# Reshaping a minibinder for RecJ

A lone tryptophan sits among leucines, tyrosines and acidic side chains on a helical patch of our target, a sequence from the bacterial single-stranded-DNA-specific exonuclease RecJ.

Target: MTRVLTDRDTGDETLALYAPLDVLAWRYEQLEQAGYPVLVALELAENPGVDLHRACEMLGNGASVEDAVRILV

Starting binder: QNVIHKDEILDIIDELIDAADDLIDDIKKAAEDDDDDESKRERRRLIRLLKRIKAWLKQLKIIVKNSDDEDELEPIPKFIDIFAKALAALL

In silico complex, binder last:
Amino acid sequence: MTRVLTDRDTGDETLALYAPLDVLAWRYEQLEQAGYPVLVALELAENPGVDLHRACEMLGNGASVEDAVRILV
Amino acid sequence: QNVIHKDEILDIIDELIDAADDLIDDIKKAAEDDDDDESKRERRRLIRLLKRIKAWLKQLKIIVKNSDDEDELEPIPKFIDIFAKALAALL
């Protein structure tokens, strides 16, 4: 579950971080090593609803990156 | 030199935010030529991702400006590298 904060000055959305930055960076590194391209790895890492083990397992079972994202997000 | 240098980090964050804004503008201009639903959907997804990257960069900027906790600041250069790679993938 991702909490979104809106910057009143620009109308931009700001994400409320759900975990320490080192945990999020570690999640990104695991997804990148599993084969996710950088944009997808970042999208999955920052989403608290995405189970890291499941995301990595899906690629290991032969799912495409596109299919994994469709299922996980 | 690899210790957190706040002024240098803040300048890089500002450059990345500007780059994300430029990319959003470029994608919006390219969308004027979109004729099919797949292209429109992909461009909306890219804009959403760029706005999330901006949100991350703005949050990191707040942390760098306000924190004296070395442990909190330690992972920020890694995130800047990740975001720079993400923006580069869209060029």

The 91-residue binder faces this patch with its second and third helices. All structures and binding outcomes here are predictions, with no experiment behind them. Mutations are always in the binder, and each mutant is compared with the reference, the best design so far.

## 1. Ile53→Leu + Leu90→Trp

Ile53 rests against the target's Leu42, and Leu90 against its Leu39. With both mutations, the binder is predicted to grip about the same, so the reference stays. Both new side chains touch Leu39. The contacts remain hydrophobic, and the larger tryptophan finds no extra partner.

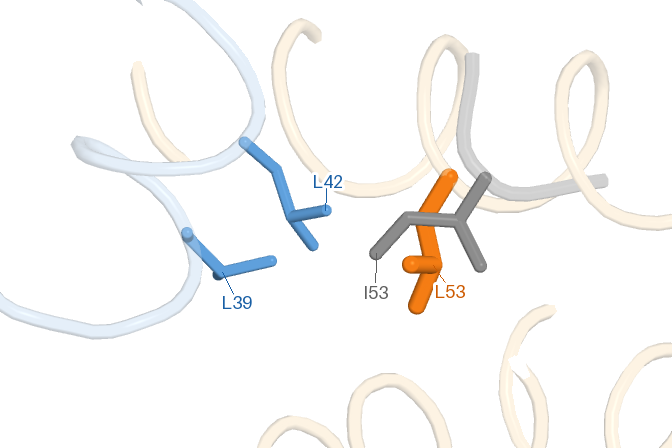
Ile53→Leu near Leu39 and Leu42, with the old side chain gray, the new one orange and target residues blue. Here and below, any dashes link polar atoms that lie close in one sampled model; the text goes by what most predictions agree on, which may be fewer bonds.

## 2. Phe79→Tyr

Phe79 lies against the target's Leu21, Leu24 and Ala25. This mutant is predicted to bind more tightly and becomes the reference. Tyrosine keeps Leu21 and Ala25, trades Leu24 for Asp22, and hydrogen-bonds to the Asp22 backbone. A ring with a polar tip probably suits this boundary between greasy and charged surface, though the pose also shifts, changing contacts elsewhere.

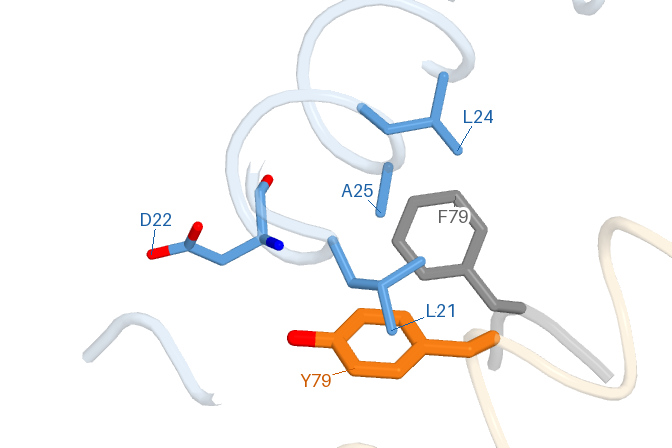
Phe79→Tyr with target Leu21, Asp22, Leu24 and Ala25.

## 3. Glu38→Asp + Asp71→Gly

Neither original residue has a steady partner on the target. Predicted affinity holds steady, and the pair is dropped. The replacements make no lasting contact either. Binder Ile62 and Asn66 reach the target's N-terminal stretch, to no apparent benefit.

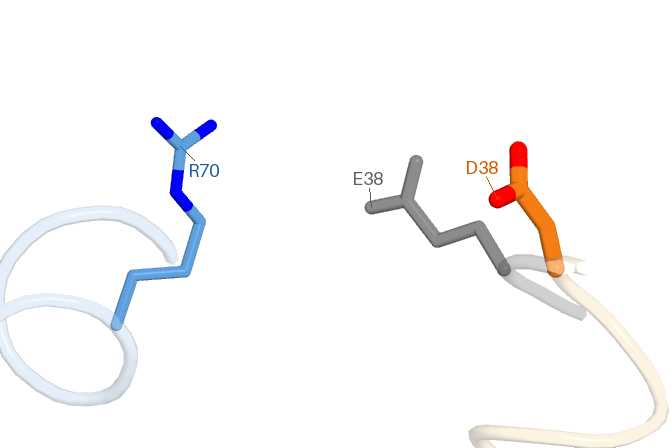
Glu38→Asp with target Arg70.

## 4. Leu49→Tyr

Leu49 touches the target's Leu39 and Glu43. Swapped into the reference, tyrosine impairs predicted binding and is discarded. It hydrogen-bonds to Glu43 but loses Leu39. The bulky ring may fit poorly here, and an added hydrogen bond need not make up for that.

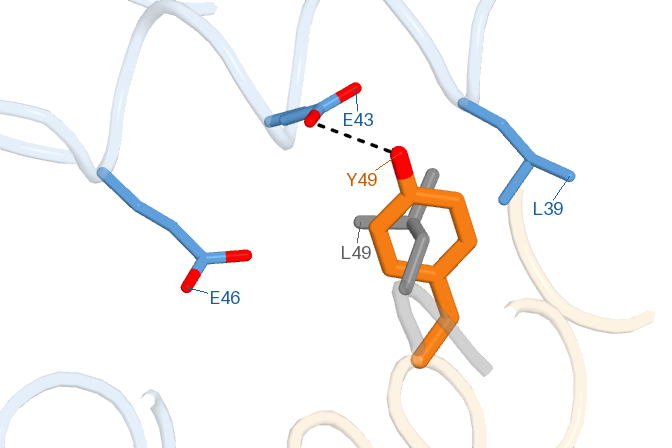
Leu49→Tyr with target Leu39, Glu43 and Glu46.

## 5. Ser67→Thr + Pro75→Asn + Lys78→Arg

Lys78 forms a salt bridge with the target's Glu29, while Ser67 and Pro75 have no steady contact in the reference. The mutant is predicted to bind more tightly, and all three mutations carry forward.

Arg78 keeps the bridge, and the other two still lack partners. Elsewhere, binder Trp56 gains Leu21 and now meets Glu46 through a hydrogen bond. The gain may come from this resettling, but no single mutation can be credited.

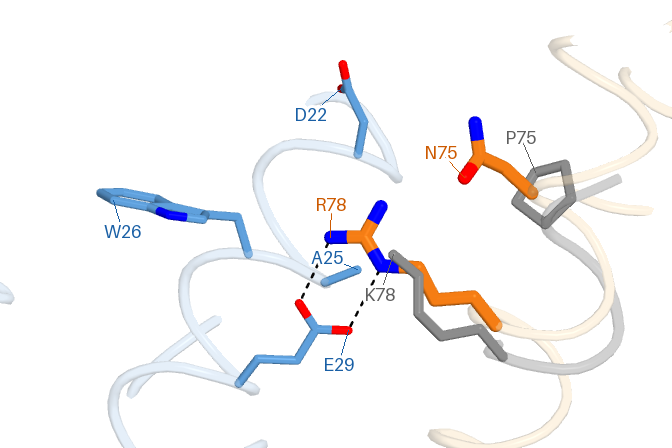
Lys78→Arg and Pro75→Asn with target Asp22, Ala25, Trp26 and Glu29.

## 6. Ile63→Val + Arg78→Gln + Tyr79→Met

Ile63 grazes the target's Leu21, Arg78 pairs with Glu29, and Tyr79 covers Leu21, Asp22 and Ala25. With these mutations, the modelled grip is worse, and the reference stands.

Val63 settles against Leu21. Gln78 touches Ala25 and reduces the salt bridge to a neutral hydrogen bond, while Met79 exchanges Asp22 for Leu24. Losing the charge, the hydroxyl-bearing ring or both could explain the decline.

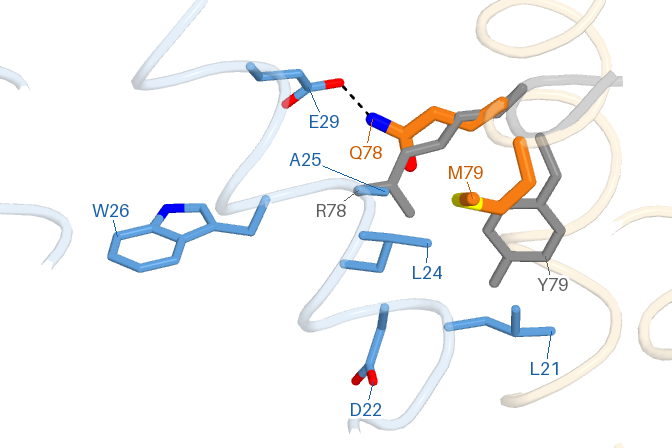
Tyr79→Met and Arg78→Gln with target Leu21, Asp22, Leu24, Ala25, Trp26 and Glu29.

## 7. Lys29→Arg

The binder's Lys29, on its first helix, has no steady target contact. The mutant is predicted to bind just like the reference and is not kept. Arginine preserves the charge and is equally detached from the interface.

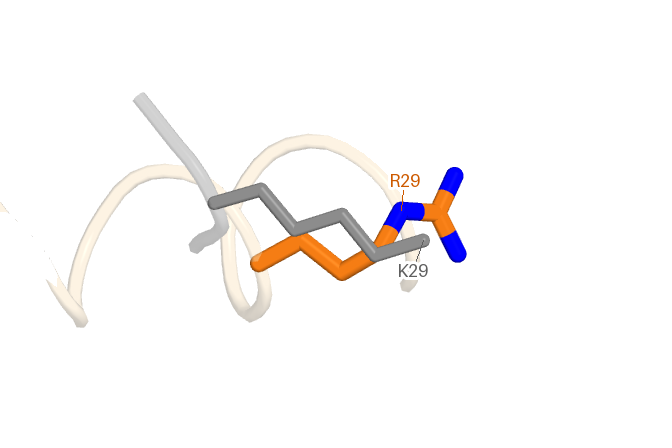
Lys29→Arg, with no target residue close enough to draw.

## 8. Trp56→Asn + Leu90→Ile

Trp56 spans the target's Leu17, Ala19, Leu21 and Leu24 and hydrogen-bonds to Glu46. Leu90 touches Leu39. Computed affinity holds steady, leaving the reference unchanged.

Asn56 retains Leu21 and the hydrogen bond, and Ile90 retains Leu39. Those may be the contacts that matter, though it is unclear why shedding so much aromatic surface costs so little.

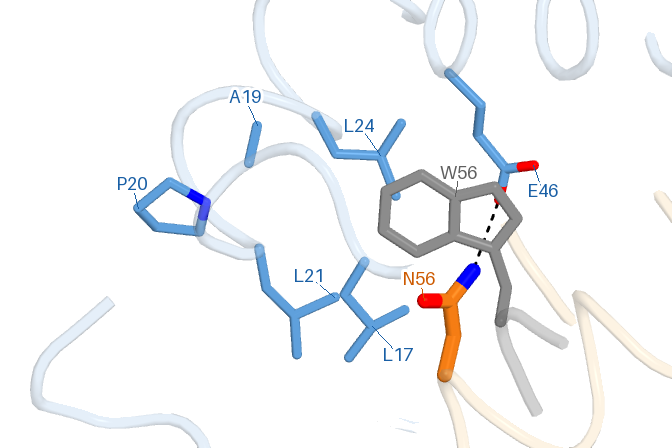
Trp56→Asn with target Leu17, Ala19, Pro20, Leu21, Leu24 and Glu46.

## 9. Leu60→Arg

Leu60 sits against the target's Leu21. Placed in the reference, arginine severely impairs predicted binding and is rejected. The complex cannot be modelled with confidence, so the new contacts are unknown. Forcing a long, charged side chain against a hydrophobic patch is the likely problem.

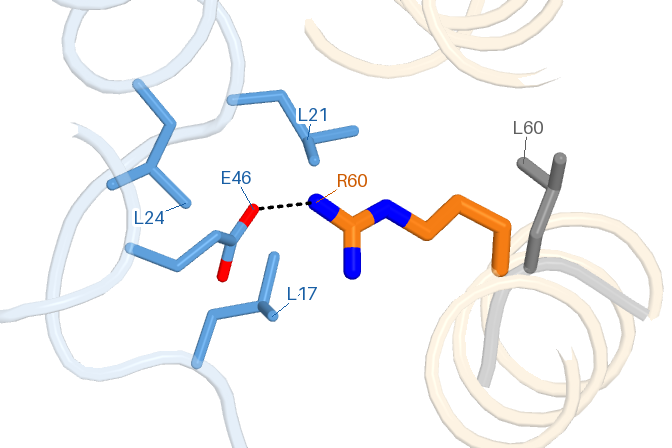
Leu60→Arg with target Leu17, Leu21, Leu24 and Glu46.

## 10. Ile82→Leu + Phe83→Leu

Ile82 contacts the target's Ala25 and Tyr28, and Phe83 contacts Leu21 and Leu24. This mutant is predicted to bind far less tightly than the reference and is set aside.

Leu82 keeps Tyr28 and swaps Ala25 for Leu42, while Leu83 loses steady contact altogether. Leucine may be too short to replace the ring, although the change at 82 could share the blame.

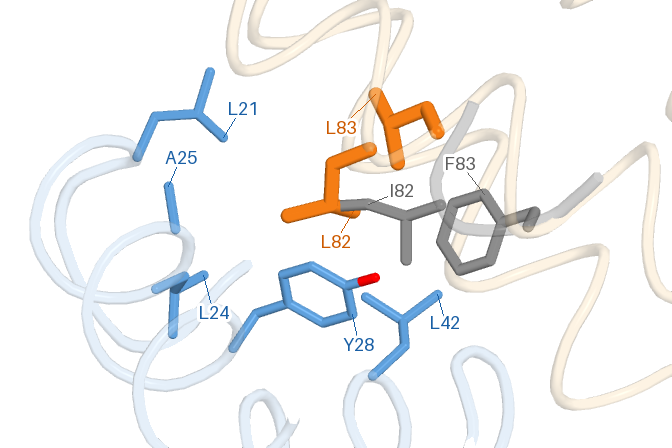
Ile82→Leu and Phe83→Leu with target Leu21, Leu24, Ala25, Tyr28 and Leu42.

## 11. Leu60→Val + Glu72→Val

Leu60 touches the target's Leu21, and Glu72 has no steady partner. With two valines, the binder is predicted to grip better, making this the new reference.

Val60 holds on to Leu21, and Val72 meets Tyr18. Binder Ile62 and Ile63 also gain Leu17, with Ile63 reaching Tyr18 too. A wider hydrophobic footprint plausibly explains the pair's effect.

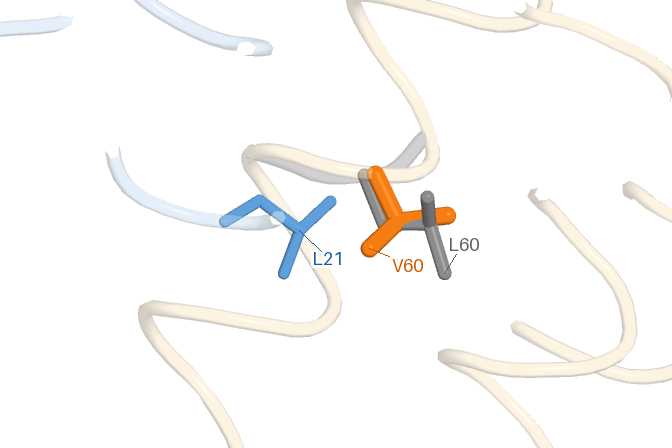
Leu60→Val beside target Leu21, with the old binder laid onto the new pose.

## 12. Arg45→Lys + Thr67→Asp

Arg45 forms a salt bridge with the target's Glu43, and Thr67 now leans on Thr14. The mutant is predicted to bind more loosely and goes no further.

Neither replacement keeps a steady contact. The pose shifts, and binder Ile62 and Ile63 let go of Leu17. Lysine may lack arginine's reach, or aspartate may unsettle the loop by putting a charge beside Thr14.

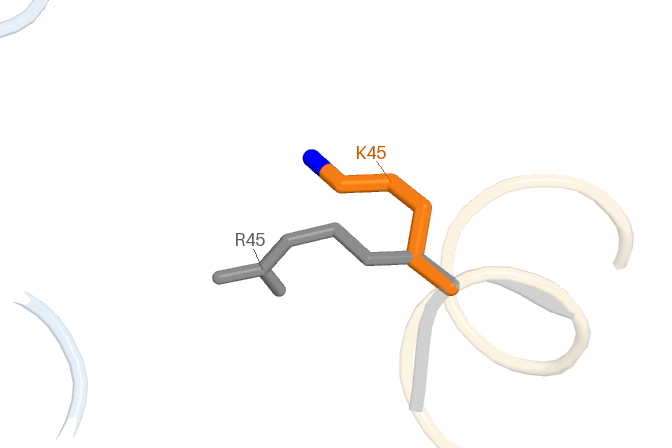
Arg45→Lys, with the old binder laid onto the new pose and no target residue close enough to draw.

## 13. Leu49→Phe + Asn75→Asp + Ile82→Thr

Leu49 touches the target's Leu39, Leu42 and Glu43. Asn75 now hydrogen-bonds to Tyr18, and Ile82 contacts Ala25 and Tyr28. Predicted affinity declines sharply, so the reference remains.

Phe49 keeps the same partners, Thr82 loses Ala25, and Asp75 gives up the hydrogen bond and brushes the target's Asp22. Repulsion between the aspartates, thinner packing at 82 and another bulky ring at 49 are all possible causes.

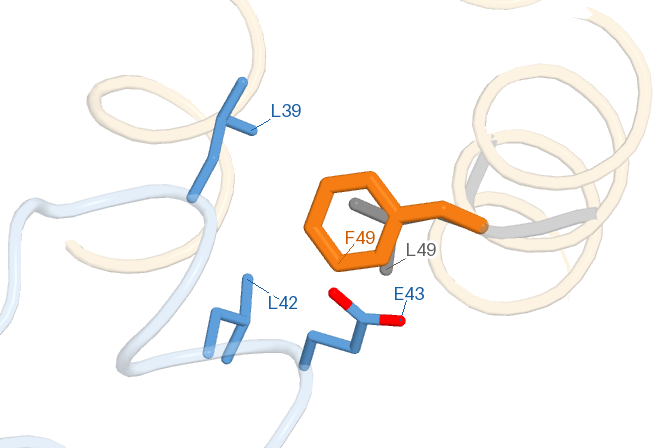
Leu49→Phe with target Leu39, Leu42 and Glu43, the old binder laid onto the new pose.

## 14. Leu49→Lys + Thr67→Val

Leu49 again starts against the target's Leu39, Leu42 and Glu43, and Thr67 against Thr14. Swapped into the reference, the pair leaves predicted binding essentially unaltered and is not adopted.

Val67 keeps Thr14, but Lys49 only skims Glu43. Binder Arg45 loses its salt bridge, and Ile53 loses Leu42. These contacts seem negotiable, which suggests that the trouble with Tyr49 is its bulk more than lost packing.

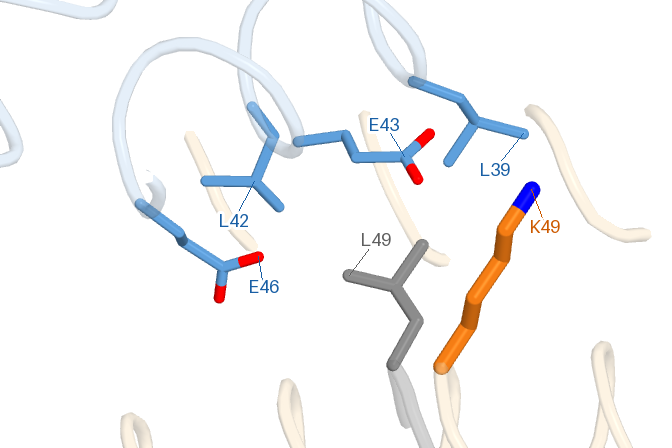
Leu49→Lys with target Leu39, Leu42, Glu43 and Glu46.

## 15. Gln1→Ser + Val60→Ile

Gln1 makes no steady contact, while Val60 touches the target's Leu21. The mutant is predicted to bind more tightly and takes over as the reference.

Ser1 remains without a partner, and Ile60 stays on Leu21. Isoleucine keeps valine's branched shape and adds a carbon, perhaps filling the space better, but its effect is not separated from the serine's.

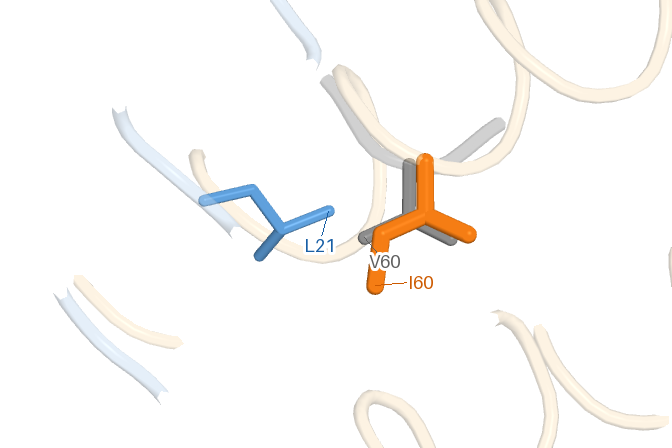
Val60→Ile with target Leu21.

## 16. Arg52→Met + Ile80→Leu

Arg52 forms a salt bridge with the target's Glu46, and Ile80 has no steady contact. With both mutations, the predicted grip is about the same, and the reference holds.

Met52 lies against Leu42 and Glu46, while Leu80 has no partner. Hydrophobic contact may compensate for the missing bridge.

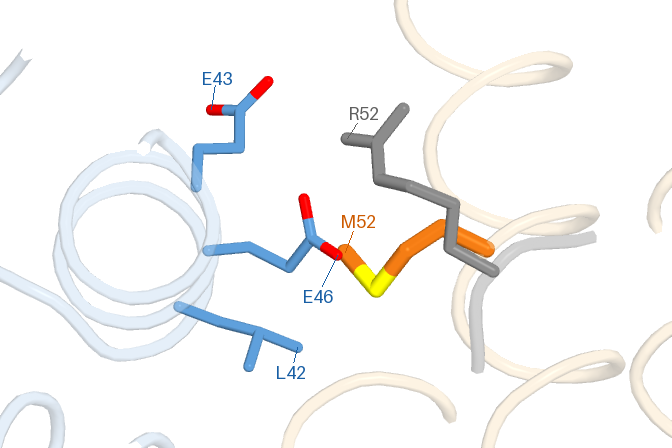
Arg52→Met with target Leu42, Glu43 and Glu46.

## What this target wants

The best design is mutant 15, with a confidently modelled interface and far better predicted binding than the start. It carries Gln1→Ser + Leu60→Ile + Ser67→Thr + Glu72→Val + Pro75→Asn + Lys78→Arg + Phe79→Tyr.

Final binder: SNVIHKDEILDIIDELIDAADDLIDDIKKAAEDDDDDESKRERRRLIRLLKRIKAWLKQIKIIVKNTDDEDVLENIPRYIDIFAKALAALL

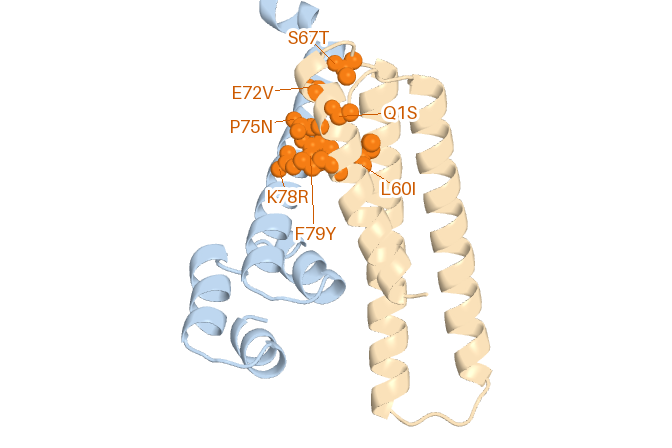
The final complex, with the target pale blue, the binder pale orange and side chains that differ from the start as orange spheres.

The predictions favor a hydrophobic center around the target's Leu21, built from a branched aliphatic residue at binder position 60, tyrosine at 79 and phenylalanine at 83. Ile82 covers the neighboring Ala25 and Tyr28, while Ile62, Ile63 and Val72 extend the surface over Leu17 and Tyr18.

Around that center, they favor polar groups matched to the target. In the final model, Tyr79 hydrogen-bonds to Tyr18 and Asp22, Asn75 hydrogen-bonds to Tyr18, and Arg78 bridges Asp22 and Glu29. Binder Arg45 and Arg52 pair with Glu43 and Glu46, though each bridge can disappear without a net predicted penalty. Positions 53, 56 and 90 also tolerate the substitutions tried.

The clearest things to avoid are arginine at 60 and tyrosine at 49. With less certainty, because they come in combinations, the predictions also disfavor smaller residues at 82 and 83, aspartate at 67 or 75, lysine at 45, and giving up the charge at 78 or the ring at 79.